The target is a winged helix-turn-helix transcriptional regulator from Actinomycetota.

Target sequence: MPDVFSALANPVRRQILAALRDGPRAVNDLASMFELGRPAVSEHLQVLRKAQLVREEPRGQQRFYHLEAVPLAEVDAWLHPFERYWRARMRDLGSVLDDLAADDAPAPTAASARPTTDIGKNTTA

Starting binder: DPPLSDEEAEERFEELLNDPEFEAPMYELLEADPRKAVEFFRFMVSMIFEDTKYLEPLDEMFEEFIASGDLSPEAFKEFVREIRDYVRSN

Folding the sequences together gives this model.
Amino acid sequence: MPDVFSALANPVRRQILAALRDGPRAVNDLASMFELGRPAVSEHLQVLRKAQLVREEPRGQQRFYHLEAVPLAEVDAWLHPFERYWRARMRDLGSVLDDLAADDAPAPTAASARPTTDIGKNTTA
Amino acid sequence: DPPLSDEEAEERFEELLNDPEFEAPMYELLEADPRKAVEFFRFMVSMIFEDTKYLEPLDEMFEEFIASGDLSPEAFKEFVREIRDYVRSN
Repeated sequence: MPDVFSALANPVRRQILAALRDGPRAVNDLASMFELGRPAVSEHLQVLRKAQLVREEPRGQQRFYHLEAVPLAEVDAWLHPFERYWRARMRDLGSVLDDLAADDAPAPTAASARPTTDIGKNTTA
Repeated sequence: DPPLSDEEAEERFEELLNDPEFEAPMYELLEADPRKAVEFFRFMVSMIFEDTKYLEPLDEMFEEFIASGDLSPEAFKEFVREIRDYVRSN
């Protein structure tokens, strides 16, 4: 019942999706990351699961939640023309969407843009 | 970038509502798929007001509007007017 956009209308749920970028996580891990009680995190995950943005994997006594990329491609396509209205707000979700695009052509040179001591930009006007 | 203040979010919202590149496609979508159009608008509004005092009250207003079952263009116009007035009054 919850639409993808309805599920994403909450900032905590967007942050949960960003936390799942690097792999699945259990409810306890997400609860500690967001300073939320376990029931509150489970409620958010239920909304995300009903919207097909995450899937649940039982592992023994725990449940791990995985990011689902397919609904996010639709979100990305819808948001692209309107990026100027929420760019700062999209940082968490934007990272997830950028990772989806990077699956086709990972570019390690972008990751090397971190400033170091030998950049040599001390000239100021 | 830094969170938007209440005032900056209000300004961003007014820019969105007055932008013909938003308005025309929104109403086309509203005719074709009213629920999806309203949910997409809800998502956009939530991002604009994310760090403001308006976030939760506006989300409740969306829930009530959607639950009403009347997502006609006329009802949507009136709803947009209601949330605009709410933000301007508070």

Every structure and binding effect described here is computed, and none has been measured.

Problem: With the starting binder as the template, what does the mutation L29M do?

Solution: It is predicted to be harmful. L29, in binder helix 2, rests against target W78. Methionine is also hydrophobic, but its flexible, unbranched chain may fit that ring less well. The variant yields no reliable bound model to check this against.

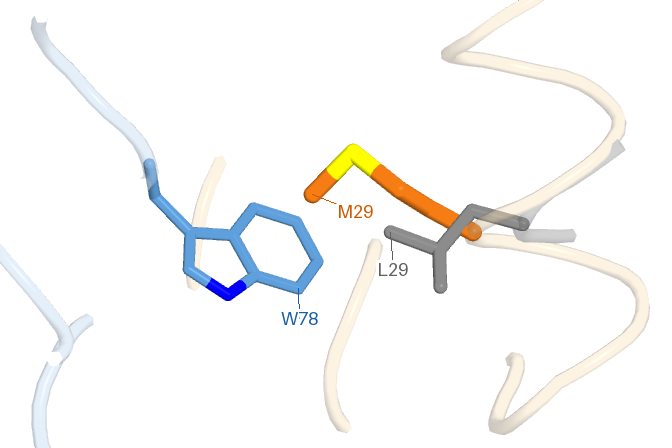
L29M overlaid on the template's pose near target W78, with the old side chain gray, the new one orange and target residues blue. Each close-up shows one of several predicted models, with close polar atoms joined by dashes; only those that persist from model to model count as bonds in the text.

Problem: How does F40E, in binder helix 3, fare?

Solution: The prediction is that it is very harmful. F40 sits among target F5, W78, L79 and F82. The variant cannot be placed with confidence, plausibly because a charge is costly to bury in this hydrophobic patch.

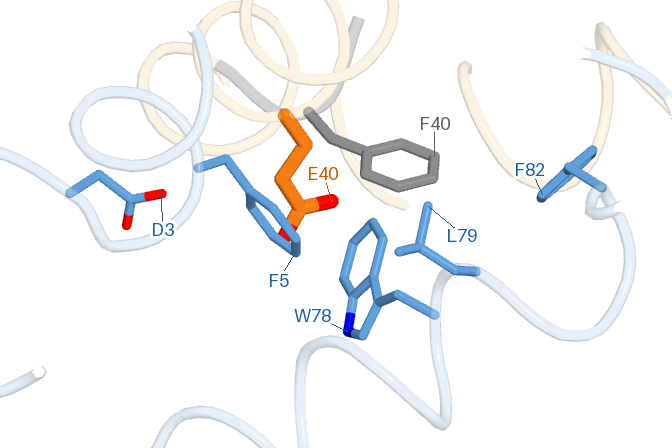
F40E overlaid on the template's pose, with target F5, W78, L79 and F82.

Problem: What about R42T, on the same helix?

Solution: This mutation is also predicted to be very harmful. Binder R42 lies against target A9. Threonine is shorter and less suited to a helix, either of which might matter, though its contacts remain uncertain.

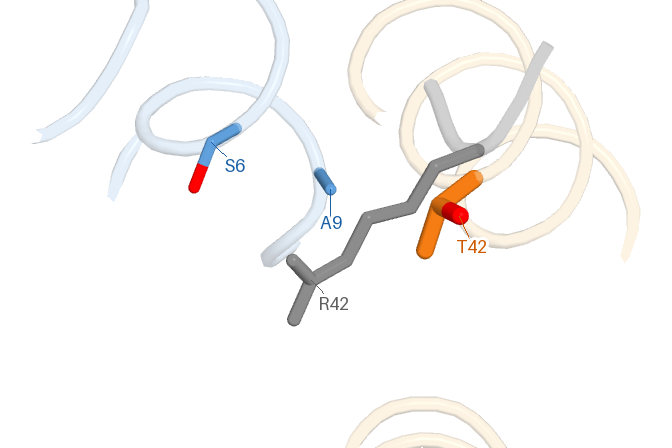
R42T overlaid on the template's pose, with target S6 and A9.

Problem: What happens with L29F+F40M?

Solution: Together they are predicted to be harmful. Both original binder residues touch target W78, so moving the aromatic ring from position 40 to 29 may upset their shared packing. No dependable pose emerges, and this variant alone cannot divide the blame.

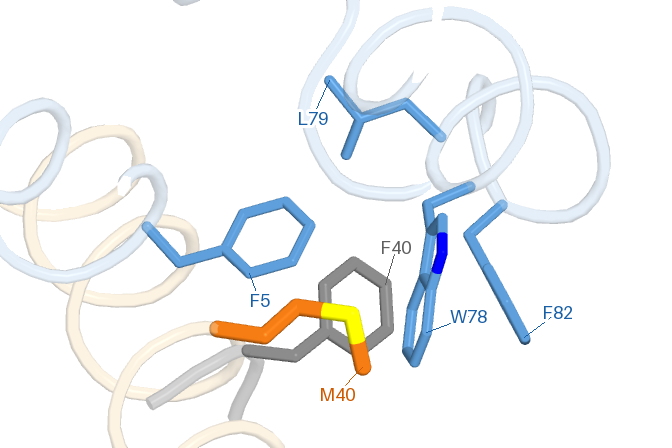
F40M overlaid on the template's pose, with target F5, W78, L79 and F82.

Problem: How does the template respond to L29Y?

Solution: A strongly harmful effect is predicted. Tyrosine may be too bulky for the space leucine occupies beside target W78, although the binding geometry is unresolved.

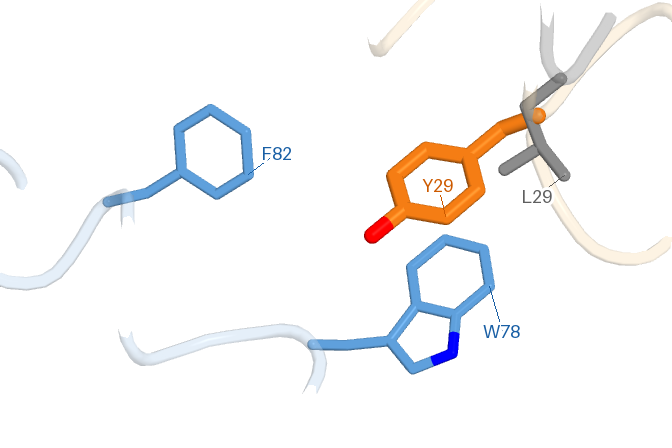
L29Y overlaid on the template's pose, with target W78 and F82.

Problem: And L29I, which keeps the side chain's size?

Solution: It is predicted to be harmful, with no trustworthy pose. Isoleucine branches closer to the backbone than leucine, which suggests that shape matters beside target W78, or within the binder's own helix.

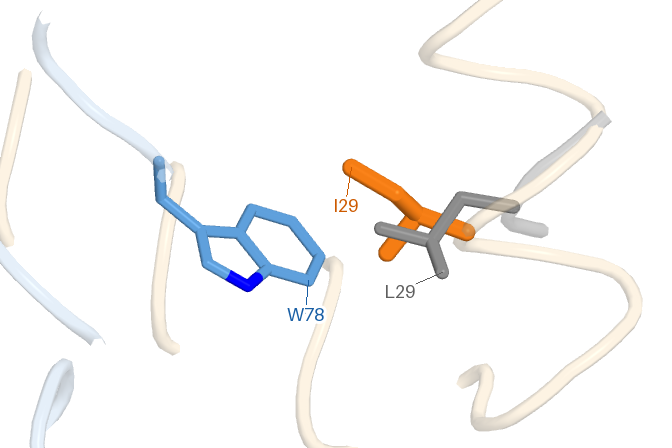
L29I overlaid on the template's pose, with target W78.

Problem: What does R42M do?

Solution: Like R42T, it is predicted to be very harmful. Methionine keeps much of the reach that brings arginine to target A9, yet gives no convincing complex. Both replacements remove a positive charge, which may matter, but the A9 contact does not explain why.

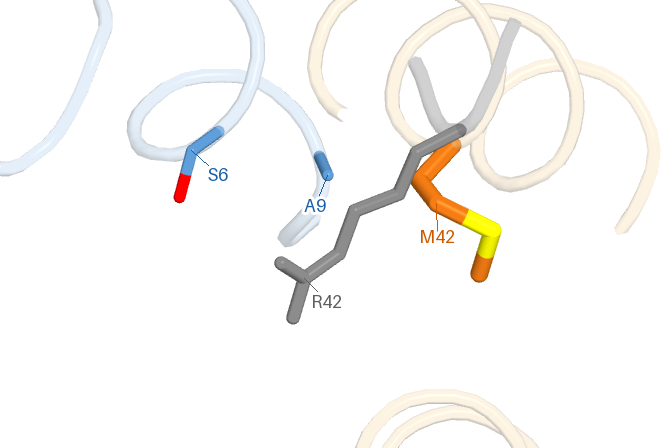
R42M overlaid on the template's pose, with target S6 and A9.

Problem: What is the effect of L29F alone?

Solution: By itself it is predicted to be very harmful. The pose is uncertain, but a ring may again crowd target W78. Since L29F+F40M suffers less, a flexible methionine at binder position 40 might relieve some of that crowding.

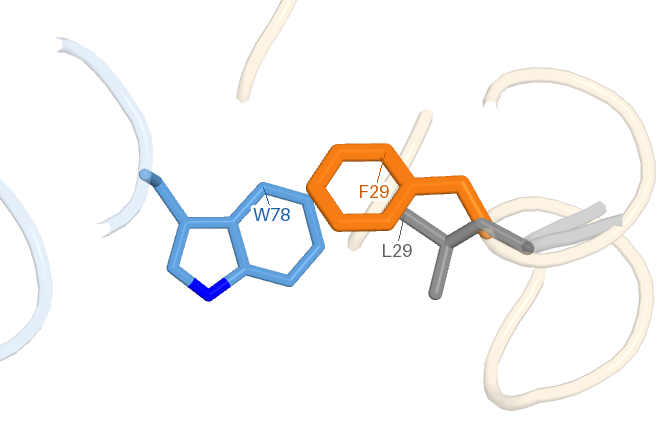
L29F overlaid on the template's pose, with target W78.

Problem: How does E15I+L55Y compare with the template?

Solution: The pair is predicted to be helpful, and this variant becomes the template. In binder helix 4, Y55 keeps leucine's contact with target P11 and adds a hydrogen bond to the backbone of target A9, something a leucine side chain cannot do. Position 15, in helix 1, has no lasting target contact before or after. Tyrosine thus offers the visible explanation, but neither mutation is tested alone.

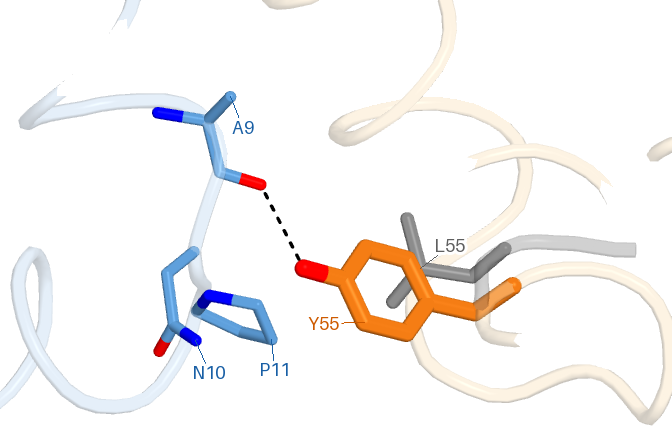
L55Y with target A9, N10 and P11.

Problem: What follows from F43T, in binder helix 3?

Solution: It is predicted to be severely harmful. F43 nestles among target F5, L8, L79 and L93. Small, polar threonine probably leaves that hydrophobic pocket underfilled, though no reliable model confirms it.

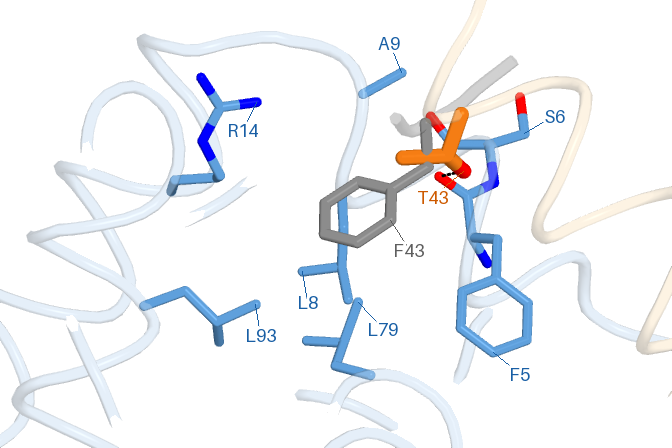
F43T with target F5, L8, L79 and L93.

Problem: What does P2V+L29V change?

Solution: The combination is predicted to be harmful. Binder loop position 2 keeps its backbone hydrogen bond to target R89. The shorter V29 still reaches target W78 but loses I119. Elsewhere, binder R42 leaves target A9, while binder F43 trades target L93 for A9. Altered packing may be responsible, but the mutations' effects cannot be separated.

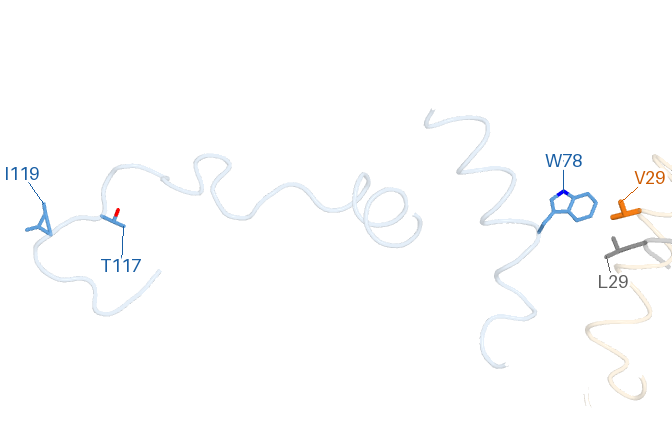
L29V with target W78, T117 and I119.

Problem: How does F22P, in binder helix 2, fare?

Solution: Proline here is predicted to be harmful. It touches target F82 and Y85 as phenylalanine does, and binder P25 gains a contact with target P81. The cost may lie in proline's smaller surface or its tendency to strain helices.

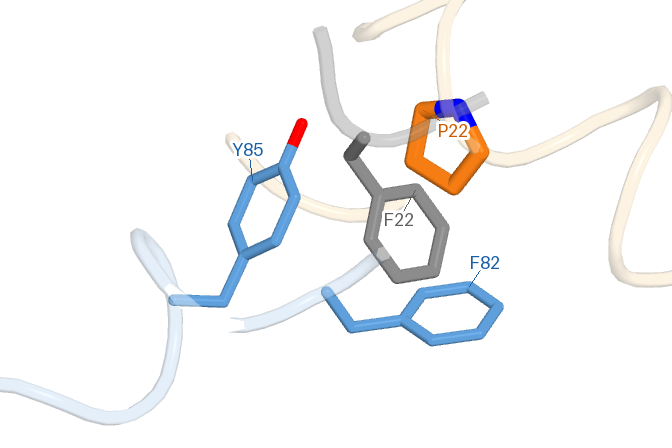
F22P with target F82 and Y85.

Problem: What about L16M, in binder helix 1?

Solution: Predicted to be helpful, it joins the template. Both residues lean on target Y85, so the contacts do not explain the gain. Flexible methionine may simply settle better against the ring.

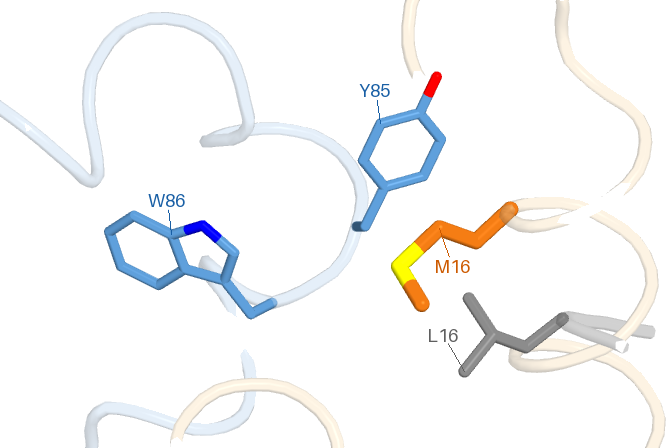
L16M with target Y85 and W86.

Problem: What happens with P25V, in binder helix 2?

Solution: The predicted effect is very harmful. Valine retains the contact with target F82, but the binder shifts. Its D19 and F22 stop packing against target Y85, and its E21 loses a salt bridge to target R84. A new bridge from binder D1 to target R91 apparently cannot compensate. Proline may set the local shape that aligns this region.

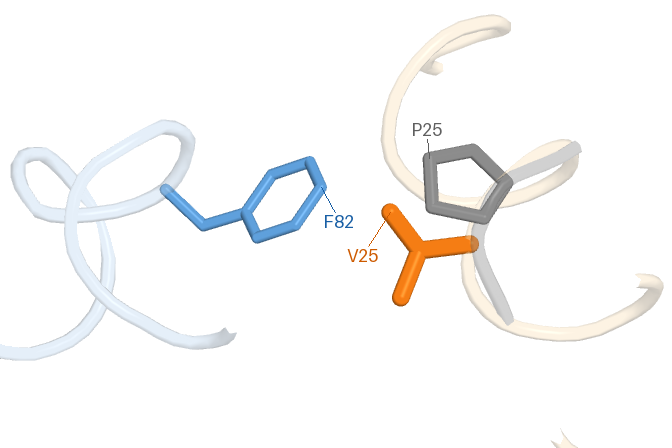
P25V near target F82, with the template overlaid on the variant's pose.

Problem: Does K36R, in binder helix 3, make a difference?

Solution: It is predicted to be harmless but no improvement, so the template keeps lysine. Either residue forms salt bridges with target D3 and E74 and lies against target F5 and W78. A long, positive side chain seems sufficient.

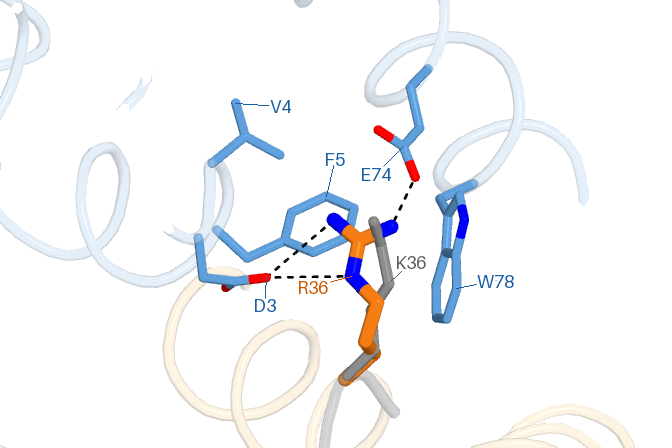
K36R with target D3, F5, E74 and W78.

Problem: How does F40L+I48L compare?

Solution: This pair is predicted to be harmful. Binder L40 holds target F5 and F82 but loses W78 and L79, and binder K36 loses its salt bridges. Position 48, also in helix 3, makes no consistent target contact with either residue. Leucine probably underfills the space at 40, though I48L could contribute.

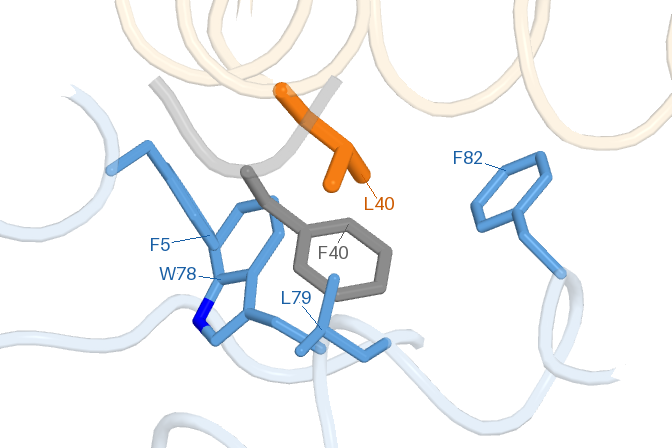
F40L with target F5, W78, L79 and F82.

Problem: What is the result of L29I+F43W?

Solution: It is predicted to be very harmful. Binder I29 keeps target W78 and F82. The larger W43 retains target F5 and L79 but exchanges L8 and L93 for A9 and M90, while binder K36 loses its salt bridges. Tryptophan may fit the pocket poorly, but L29I is already unfavorable in the starting binder and may share the blame.

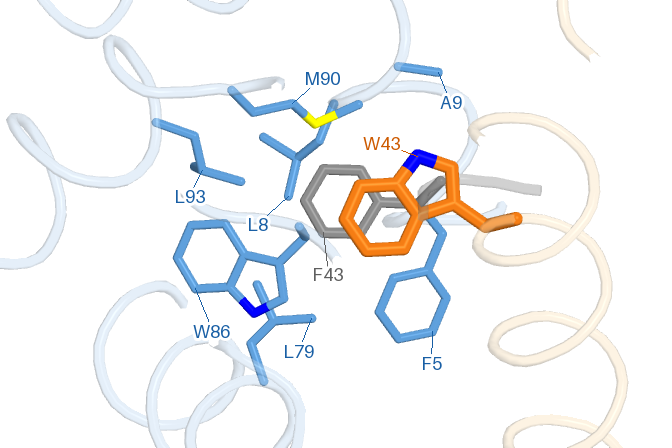
F43W with target F5, L8, A9, L79, M90 and L93.

Problem: What does E39N, in binder helix 3, do?

Solution: It is predicted to be helpful and is carried forward. Where glutamate touches target S6, asparagine also meets target F5 and D3, hydrogen bonding to D3. Placing a neutral amide instead of a negative charge near that aspartate plausibly outweighs the loss of binder K36's salt bridge to it.

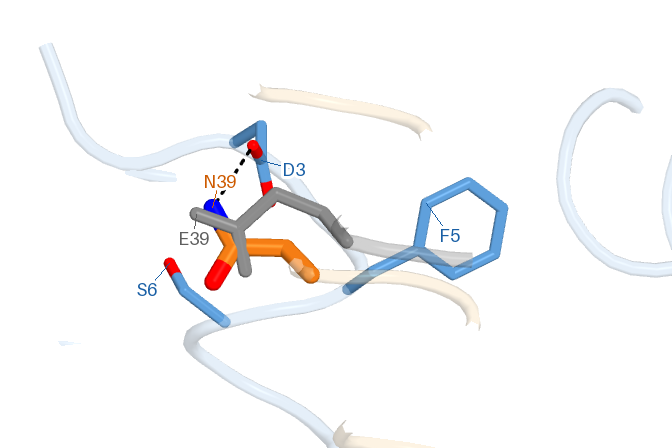
E39N with target D3, F5 and S6.

The best design carries E15I+L16M+E39N+L55Y and is predicted to be far better than the starting binder, with a confidently modelled interface.

Final binder: DPPLSDEEAEERFEIMLNDPEFEAPMYELLEADPRKAVNFFRFMVSMIFEDTKYYEPLDEMFEEFIASGDLSPEAFKEFVREIRDYVRSN

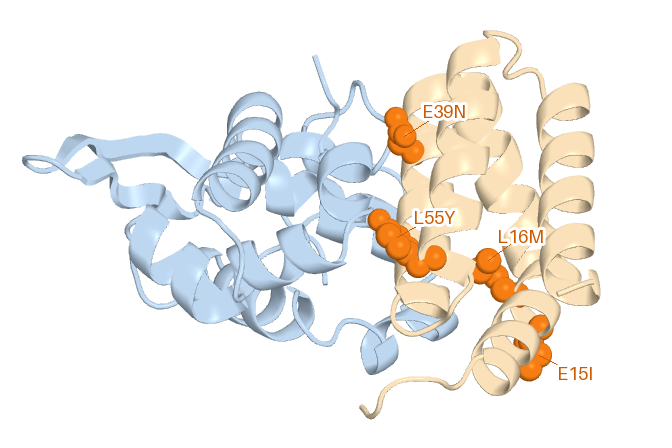
The final complex, with the target pale blue, the binder pale orange and the side chains changed from the start as orange spheres.

What, then, does this target want? The predictions favor a closely fitted hydrophobic center: binder F40 against target F5, W78, L79 and F82, binder F43 in the pocket lined by target L8 and L93, and binder L29 beside target W78. Along target F82, Y85 and W86, they favor methionine at binder position 16, phenylalanine at 22 and proline at 25.

Around that center, they favor lysine or arginine at 36 facing target E74, asparagine at 39 beside target D3, and arginine at 42 over target A9. Tyrosine at 55, tested only with I15, reaches the backbone of that same alanine. Binder D19 and E21 pair with target R84, and binder S46 and E50 with target R14, although no variant tests them.

The predictions argue against charge at binder position 40, a small polar residue at 43, rings at 29, proline at 22, and giving up P25 or R42. At the center, even swaps between similar hydrophobic residues tend to be disfavored, so shape appears to matter alongside hydrophobicity.